# Shaping a nanobody against a Halomonas SPOR domain

A phenylalanine sits in a loop of the target, a SPOR domain-containing protein from Halomonas, with helices and strands nearby. The binder addressing this site is a nanobody, numbered sequentially along its chain rather than by an antibody scheme.

Target sequence: GRPAEGRPIYLQIAALGSAESAQALKARLQAELSHPVRVEAATGMHRVQVGPLAHAGQVDPVRDELRRAGFDQAFIVNGAP

Starting nanobody: QVQLVESGGGLVQPGGSLRLSCAASGFTVSNYITGWFRQDPGKEREFVAALLGRVGVEAYADSVKGRFTISRDNAKNTLYLQMNNPKPEDTAVYYCARLLTGDLGPYNGPDAYWGQGTQVTVSS

Predicted structure:
Amino acid sequence: GRPAEGRPIYLQIAALGSAESAQALKARLQAELSHPVRVEAATGMHRVQVGPLAHAGQVDPVRDELRRAGFDQAFIVNGAP
Amino acid sequence: QVQLVESGGGLVQPGGSLRLSCAASGFTVSNYITGWFRQDPGKEREFVAALLGRVGVEAYADSVKGRFTISRDNAKNTLYLQMNNPKPEDTAVYYCARLLTGDLGPYNGPDAYWGQGTQVTVSS
Repeated sequence: GRPAEGRPIYLQIAALGSAESAQALKARLQAELSHPVRVEAATGMHRVQVGPLAHAGQVDPVRDELRRAGFDQAFIVNGAP
Repeated sequence: QVQLVESGGGLVQPGGSLRLSCAASGFTVSNYITGWFRQDPGKEREFVAALLGRVGVEAYADSVKGRFTISRDNAKNTLYLQMNNPKPEDTAVYYCARLLTGDLGPYNGPDAYWGQGTQVTVSS
């Protein structure tokens, strides 16, 4: 896949007030997911996200992986161009 | 229907301990982000602790880290908050919640299912 001209697709799982907890969640989820997990810090919050996804067709399979891990409410976040 | 029922609140001495329970029905606790919040009269609810999905990563507010422990018993579908070495500033109504989002920062009236609350009073 290639995200070249569009905003990359991420699925946000959680927004945590603790960097420590966000890194722990990243580490635990990375073992269960086929795509990278990242922590994005802004304004005192640490957002745990899966991506980048190469295209929209990858969203549903990743949602299924996340649902099995107990994250039924992940939502799409697009990166800025 | 989703229901959360807190129990175990009461009066505790500083340096003592108290365990809060949250019996959940209508959903499986380990499949969701669940946790504890607390509220003083006239103030906004404050995050205390959460368990994050099936993987069970624990998250704590800085004010309780090292003193409170969140846990769950999946067979009983029950969430717990163990309050060790409580301080007078821990006095509050404690609420159990199933969050509709993963937002665990300071919070003003969430998309969540809430229990009725249980009072914890830490006396001197």

All structures and binding outcomes here are computed, not measured.

The nanobody's CDR1 and CDR2 loops start out around that phenylalanine, the target's Phe71. CDR2 also lies along the target helix carrying Ala24, Leu25 and Arg28, while CDR3 hydrogen-bonds to the strand at Ala15. Each variant makes one swap in the baseline, the best design so far.

## 1. Gly53→Leu

Would Gly53→Leu in CDR2 strengthen the binder's grip? No, the predicted grip is far weaker.

The glycine only grazes the target's Ala69, Gly70 and Phe71, and with leucine the complex cannot be modelled reliably. The loop may lack room for a side chain, or need a backbone shape that glycine adopts more easily.

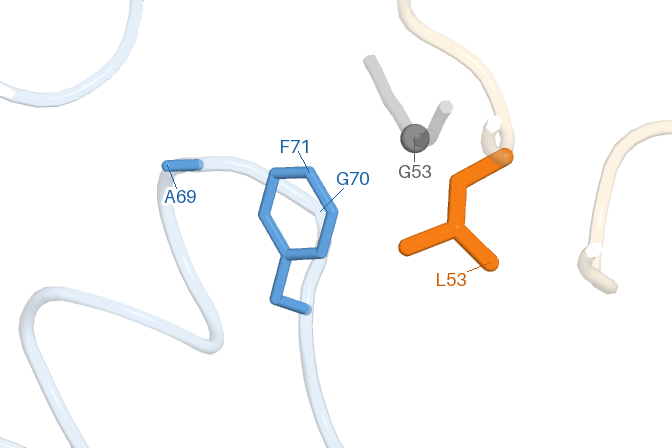
Gly53→Leu beside the target's Ala69, Gly70 and Phe71, with the old side chain gray, the new one orange and target residues blue. Each close-up shows one of several predicted models, with close polar atoms joined by dashes; the text follows the consensus of the predictions, so the two can differ.

## 2. Thr101→Phe

If we introduce Thr101→Phe in CDR3, should the binder improve? No, expect a decline.

The threonine makes only faint contact with the target's Gln73. Phenylalanine offers more surface to bury, but the variant's placement is uncertain, so no particular contact explains the loss.

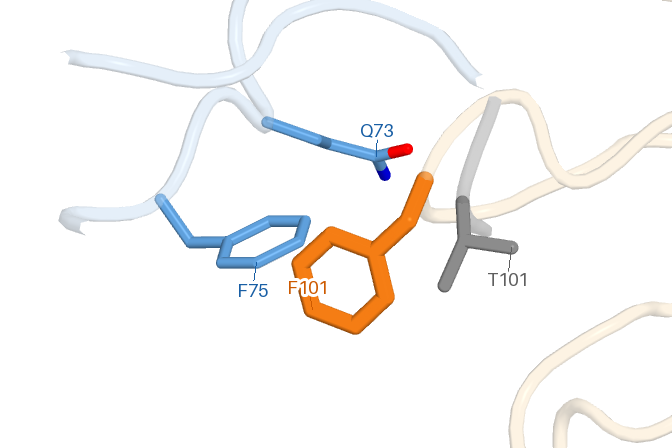
Thr101→Phe with the target's Gln73 and Phe75.

## 3. Leu104→Phe

What does Leu104→Phe in CDR3 mean for binding? Predicted binding is reduced.

This leucine does two jobs: its backbone hydrogen-bonds to that of the target's Ala15, and it rests against the target's Leu16. Phenylalanine is also hydrophobic, yet gives no dependable model, suggesting that shape matters here.

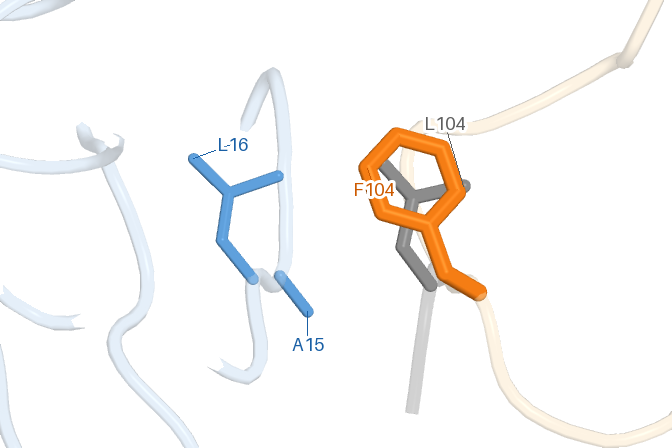
Leu104→Phe with the target's Ala15 and Leu16.

## 4. Val57→Glu

Is the CDR2 variant Val57→Glu predicted to bind more strongly? No, it appears to bind far more weakly.

The valine lies against the target's Ala24, Leu25 and Arg28. Glutamate might seem a natural partner for arginine, but no convincing complex emerges. Pressing a charge against alanine and leucine probably costs more than a salt bridge could repay.

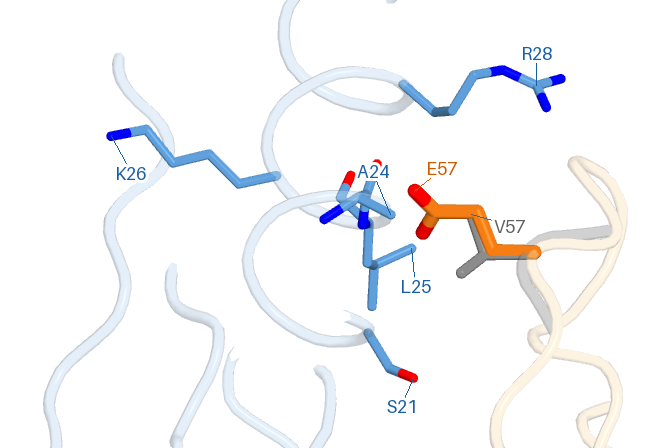
Val57→Glu laid onto the earlier pose, with the target's Ser21, Ala24, Leu25 and Arg28.

## 5. Leu104→Lys

Does Leu104→Lys represent an improvement? No, it is a predicted regression.

Lysine puts a flexible, charged chain where leucine meets the target's Leu16, and the binding geometry becomes uncertain. Together with the phenylalanine variant, this suggests that the spot suits a moderately sized aliphatic side chain.

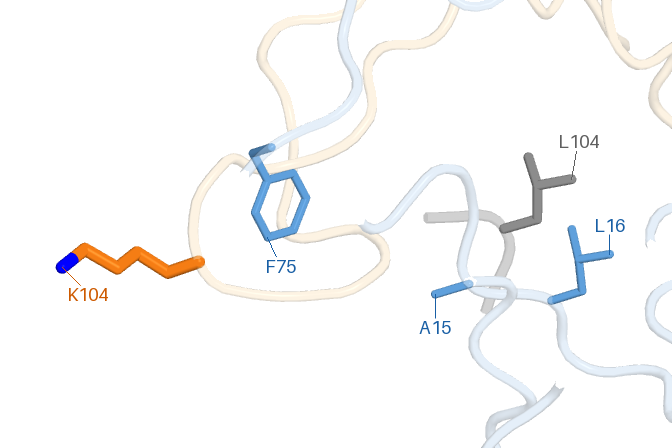
Leu104→Lys laid onto the earlier pose, with the target's Ala15, Leu16 and Phe75.

## 6. Asp103→Ile

Is Asp103→Ile in CDR3 likely to harm binding? No, it is predicted to be about neutral.

The aspartate brushes the target's Ala15 and Met45, and isoleucine brushes only Ala15. Neither engages much, which may be why such different chemistry matters so little. The baseline keeps aspartate.

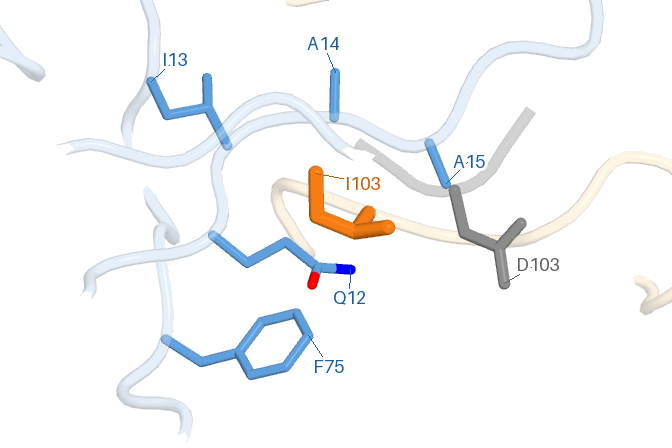
Asp103→Ile with the old binder laid onto the new pose, near the target's Ile13, Ala14 and Ala15.

## 7. Gly105→Met

Would Gly105→Met in CDR3 tighten the binder's hold? No, the modelled hold weakens.

The glycine sits at the edge of contact with the target's Met45. Two methionines could in principle nestle together, but this variant finds no trustworthy position. A long side chain may disturb the loop beside the binder's Leu104.

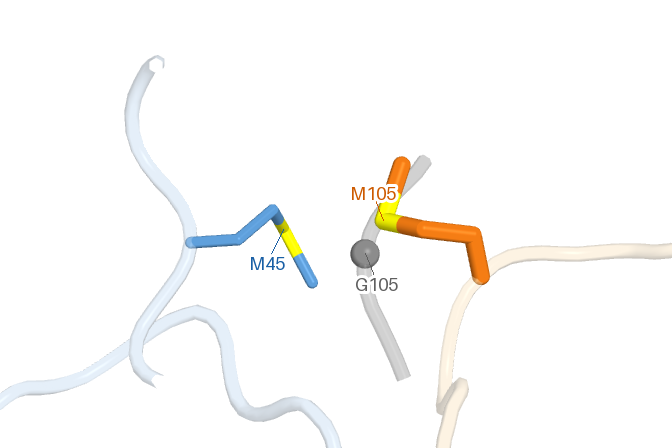
Gly105→Met with the target's Met45.

## 8. Tyr32→Asn

With Tyr32→Asn in CDR1, should we expect a better binder? Yes, improvement is expected.

The tyrosine skims the target's Gly70 and Asp72, whereas asparagine skims only Gly70. No new contact accounts for the gain, though a smaller residue might let CDR1 settle more easily against the target's loop. Asn32 joins the baseline.

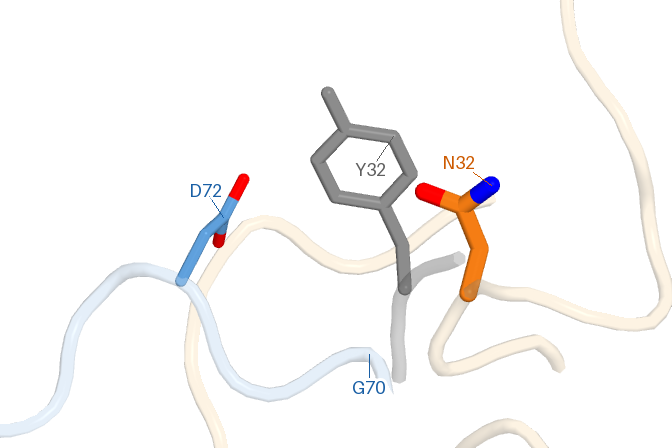
Tyr32→Asn with the target's Gly70 and Asp72.

## 9. Thr101→Phe

What is the consequence of Thr101→Phe now that the binder carries Asn32? Predicted binding is greatly reduced.

In place of threonine's light touch on the target's Gln73, the ring leans on the target's Phe75. The binder's Asn32 also gains a backbone hydrogen bond to the target's Gly70. These attractive contacts do not explain the decline, but phenylalanine loses on both backgrounds, so Thr101 stays.

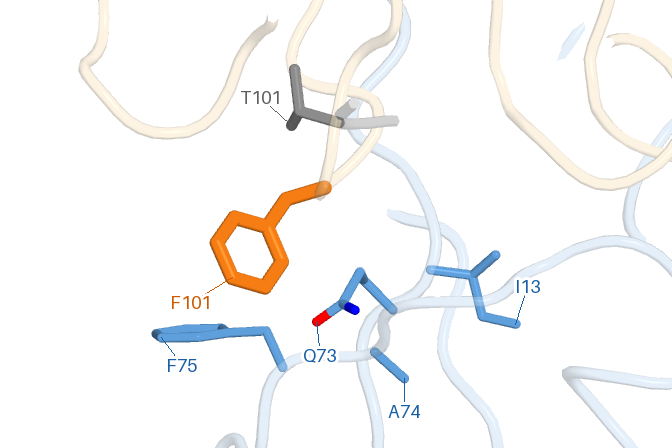
Thr101→Phe with the target's Ile13, Gln73, Ala74 and Phe75.

## 10. Val57→Ala

Is the Val57→Ala variant predicted to bind more strongly? No, it appears comparable.

Of valine's target partners, Ala24, Leu25 and Arg28, alanine keeps only Leu25. The binder's Leu52 loses the target's Phe71, and its Glu58 loses a hydrogen bond to the target's Ser21. Meanwhile the binder's Val55 picks up the target's Leu29 and Glu32, perhaps compensating.

The baseline keeps valine, but a smaller nonpolar residue seems tolerable where glutamate is not.

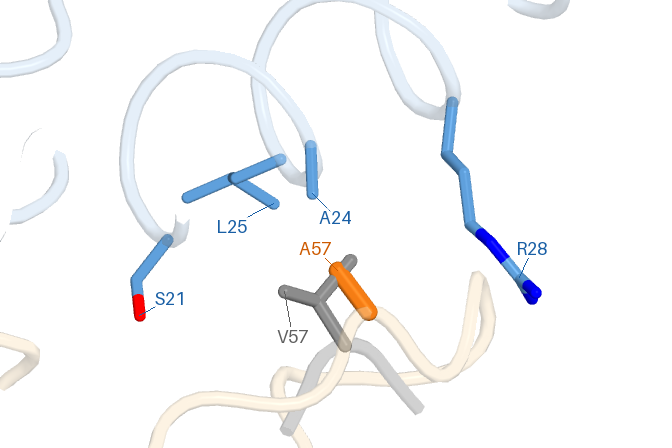
Val57→Ala with the target's Ser21, Ala24, Leu25 and Arg28.

## 11. Leu100→Asn

Does Leu100→Asn in CDR3 improve binding? No, the prediction is a large regression.

The leucine hardly reaches the target's Gln73, so it looks dispensable, and asparagine could offer that glutamine a hydrogen bond. Yet no reliable complex forms in the model. Leucine may have a role that its target contacts do not reveal.

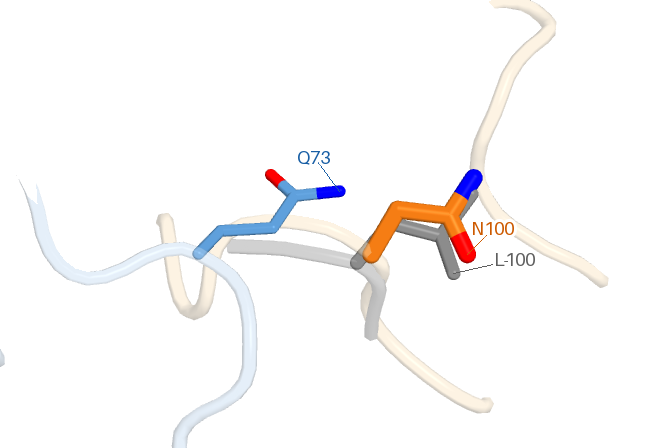
Leu100→Asn laid onto the earlier pose, with the target's Gln73.

## 12. Leu100→Phe

Is Leu100→Phe likely to be harmful? Yes, it is predicted to be very harmful.

Phenylalanine preserves hydrophobic character near the target's Gln73, but the binder's placement is again in doubt. Being nonpolar appears insufficient, and leucine's size and branching may matter too.

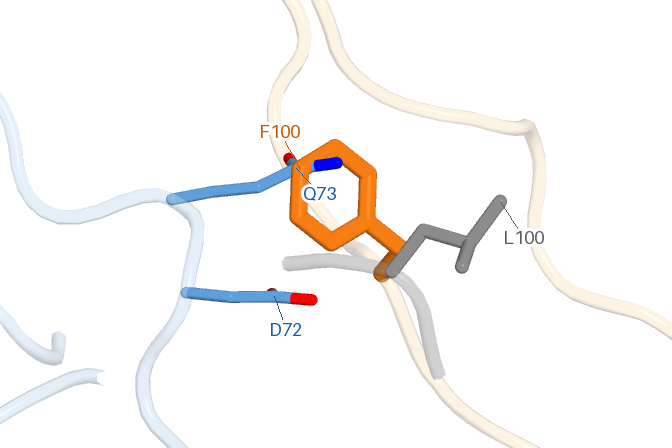
Leu100→Phe laid onto the earlier pose, with the target's Asp72 and Gln73.

## 13. Pro106→Met

Would Pro106→Met in CDR3 strengthen the grip? No, predicted binding stays roughly where it is.

The proline grazes the target's Met45, while methionine makes no consistent target contact. The binder's Leu100 comes to rest on the target's Gln73, without a clear net benefit. Position 106 seems peripheral, and the baseline retains proline.

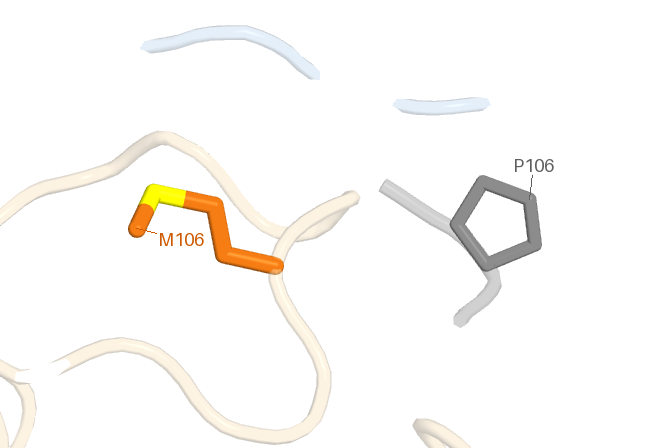
Pro106→Met with the old binder laid onto the new pose and no target residue close enough to draw.

## 14. Leu52→Ile

If we introduce Leu52→Ile in CDR2, should the binder improve? No, expect a steep decline.

Both isomers contact the target's hydrophobic cluster of Leu16, Leu25 and Phe71. With isoleucine, however, the binder's Arg54 loses its backbone hydrogen bond to the target's Ala69. Isoleucine branches closer to the backbone, which may shift the loop enough to break that bond. Even a conservative swap can be costly in a snug site.

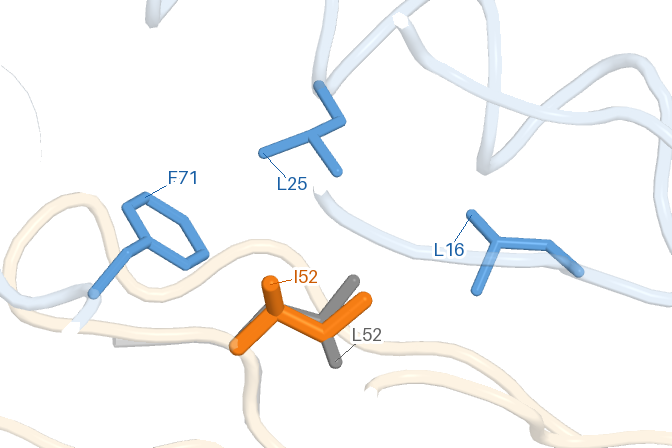
Leu52→Ile with the target's Leu16, Leu25 and Phe71.

## 15. Gly105→Gln

How does Gly105→Gln affect binding? It lowers the predicted strength.

Glutamine turns glycine's marginal contact with the target's Met45 into a real one, but the binder's Arg54 no longer rests against the target's Ala69. Since methionine also loses here, a long side chain may unsettle the fit whatever its polarity.

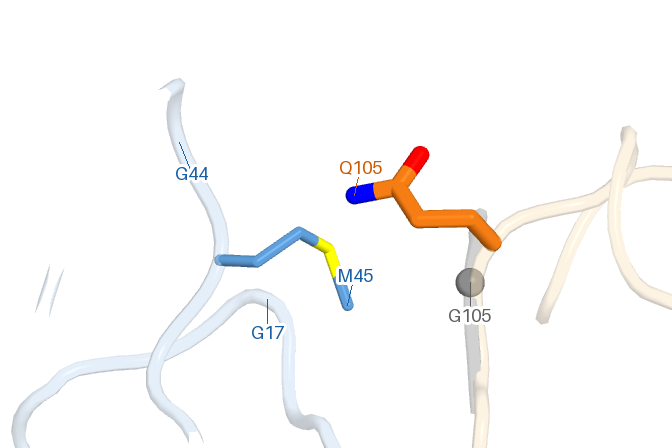
Gly105→Gln with the target's Gly17, Gly44 and Met45.

## 16. Val55→Ile

Is the CDR2 variant Val55→Ile predicted to bind more strongly? No, it appears to bind more weakly.

Both residues lie against the target's Arg28 and hydrogen-bond to it through their backbone. Isoleucine additionally reaches the target's Leu29, so the contacts leave the loss unexplained. Its extra carbon may crowd the helix.

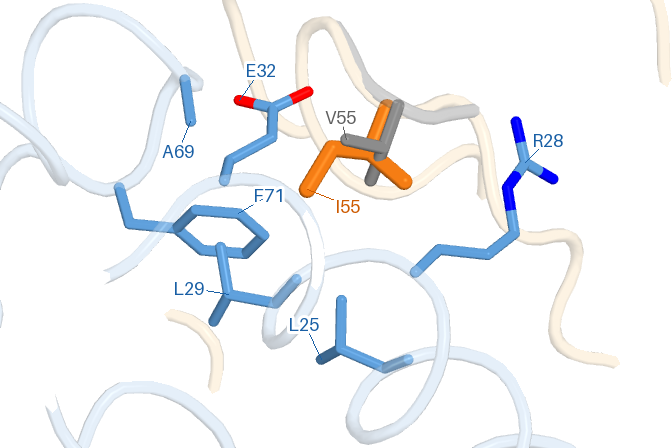
Val55→Ile with the target's Leu25, Arg28, Leu29 and Phe71.

## 17. Leu100→Ser

Does Leu100→Ser represent an improvement? No, it is a large predicted regression.

Serine puts a small polar group near the target's Gln73, and the model cannot settle on a complex. Small, amide and aromatic replacements all fare badly, suggesting that leucine helps hold CDR3 in its binding shape.

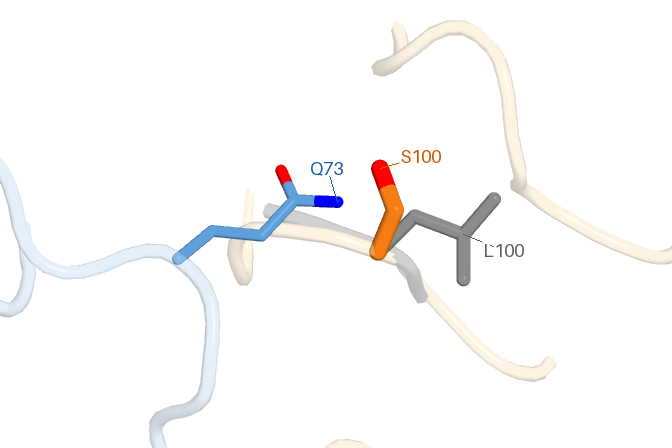
Leu100→Ser laid onto the earlier pose, with the target's Gln73.

## 18. Gly102→Val

Is Gly102→Val in CDR3 likely to be harmful? No, it is predicted to be beneficial.

The glycine offers a backbone hydrogen bond to the target's Ala15. Valine keeps it and adds hydrophobic contact with the target's Ala14 and Phe71, although the binder's Leu52 loses touch with that ring. Valine probably fills spare space, and its preference for an extended backbone should suit pairing with a strand. Val102 joins Asn32 in the baseline.

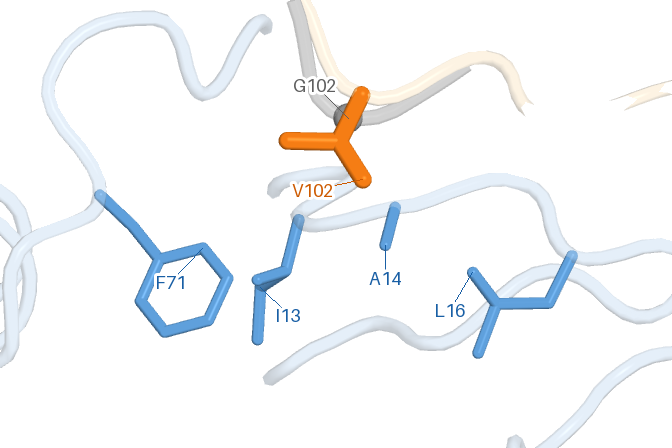
Gly102→Val with the target's Ile13, Ala14, Leu16 and Phe71.

## 19. Ile33→Ser

Would Ile33→Ser in CDR1 strengthen the grip? Yes, the predicted grip is far stronger.

The isoleucine leans on the target's Phe71. Serine gives up that contact and hydrogen-bonds to the backbone of the target's Gly70 through both its own backbone and its hydroxyl. The binder's Leu52 regains the target's Phe71. Its Leu100 now rests on the target's Asp72 and forms a backbone hydrogen bond with Gln73.

Removing bulk plausibly lets the target's loop seat more closely, with the binder's Leu52 and Val102 covering the ring. Ser33 is carried forward.

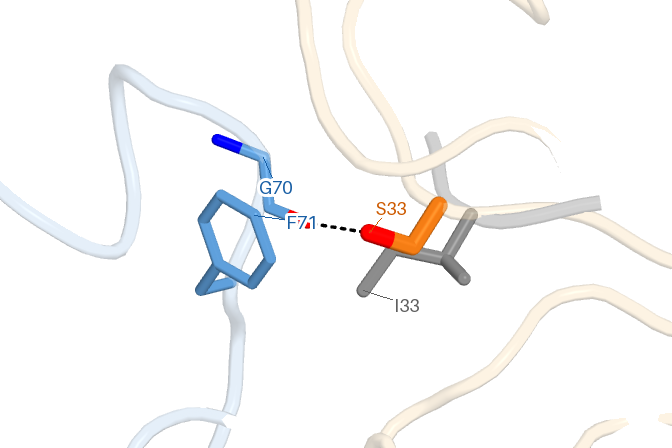
Ile33→Ser with the target's Gly70 and Phe71.

## The final design

The best design combines Tyr32→Asn, Gly102→Val and Ile33→Ser. It is predicted to bind far better than the starting nanobody, and its interface is modelled with confidence.

Final nanobody: QVQLVESGGGLVQPGGSLRLSCAASGFTVSNNSTGWFRQDPGKEREFVAALLGRVGVEAYADSVKGRFTISRDNAKNTLYLQMNNPKPEDTAVYYCARLLTVDLGPYNGPDAYWGQGTQVTVSS

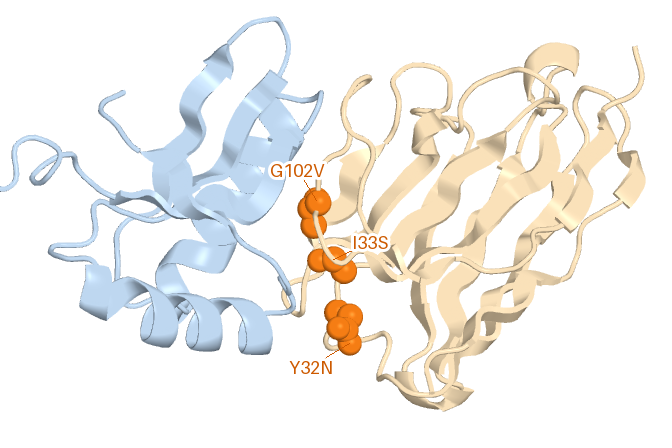
The whole final complex, with the target pale blue, the binder pale orange and the side chains that differ from the start as orange spheres.

## What this target wants from a binder

The predictions favor closely fitting aliphatic side chains around the target's Leu16, Leu25 and Phe71. The binder supplies leucine at 52, valine at 102 and leucine at 104, with the last two also pairing with the backbone of the target's Ala15. Along the target's helix, the models favor valine at binder position 55 and valine or alanine at 57, while the binder's Glu58 hydrogen-bonds to the target's Ser21.

Around the target's Gly70, they favor smaller polar residues in CDR1: asparagine at 32 and especially serine at 33. Backbone hydrogen bonds from the binder's Arg54 to the target's Ala69 and from its Leu100 to the target's Gln73 secure this stretch, alongside a salt bridge between the binder's Arg98 and the target's Asp72.

On the binder, the predictions argue against replacing Leu100 or the glycines at 53 and 105. They also disfavor isoleucine at 52 or 55, glutamate at 57, phenylalanine at 101 or 104, and lysine at 104. Positions 103 and 106 each tolerate the one swap tried. Overall, the predictions reward a close fit that preserves backbone hydrogen bonds more than they reward extra bulk.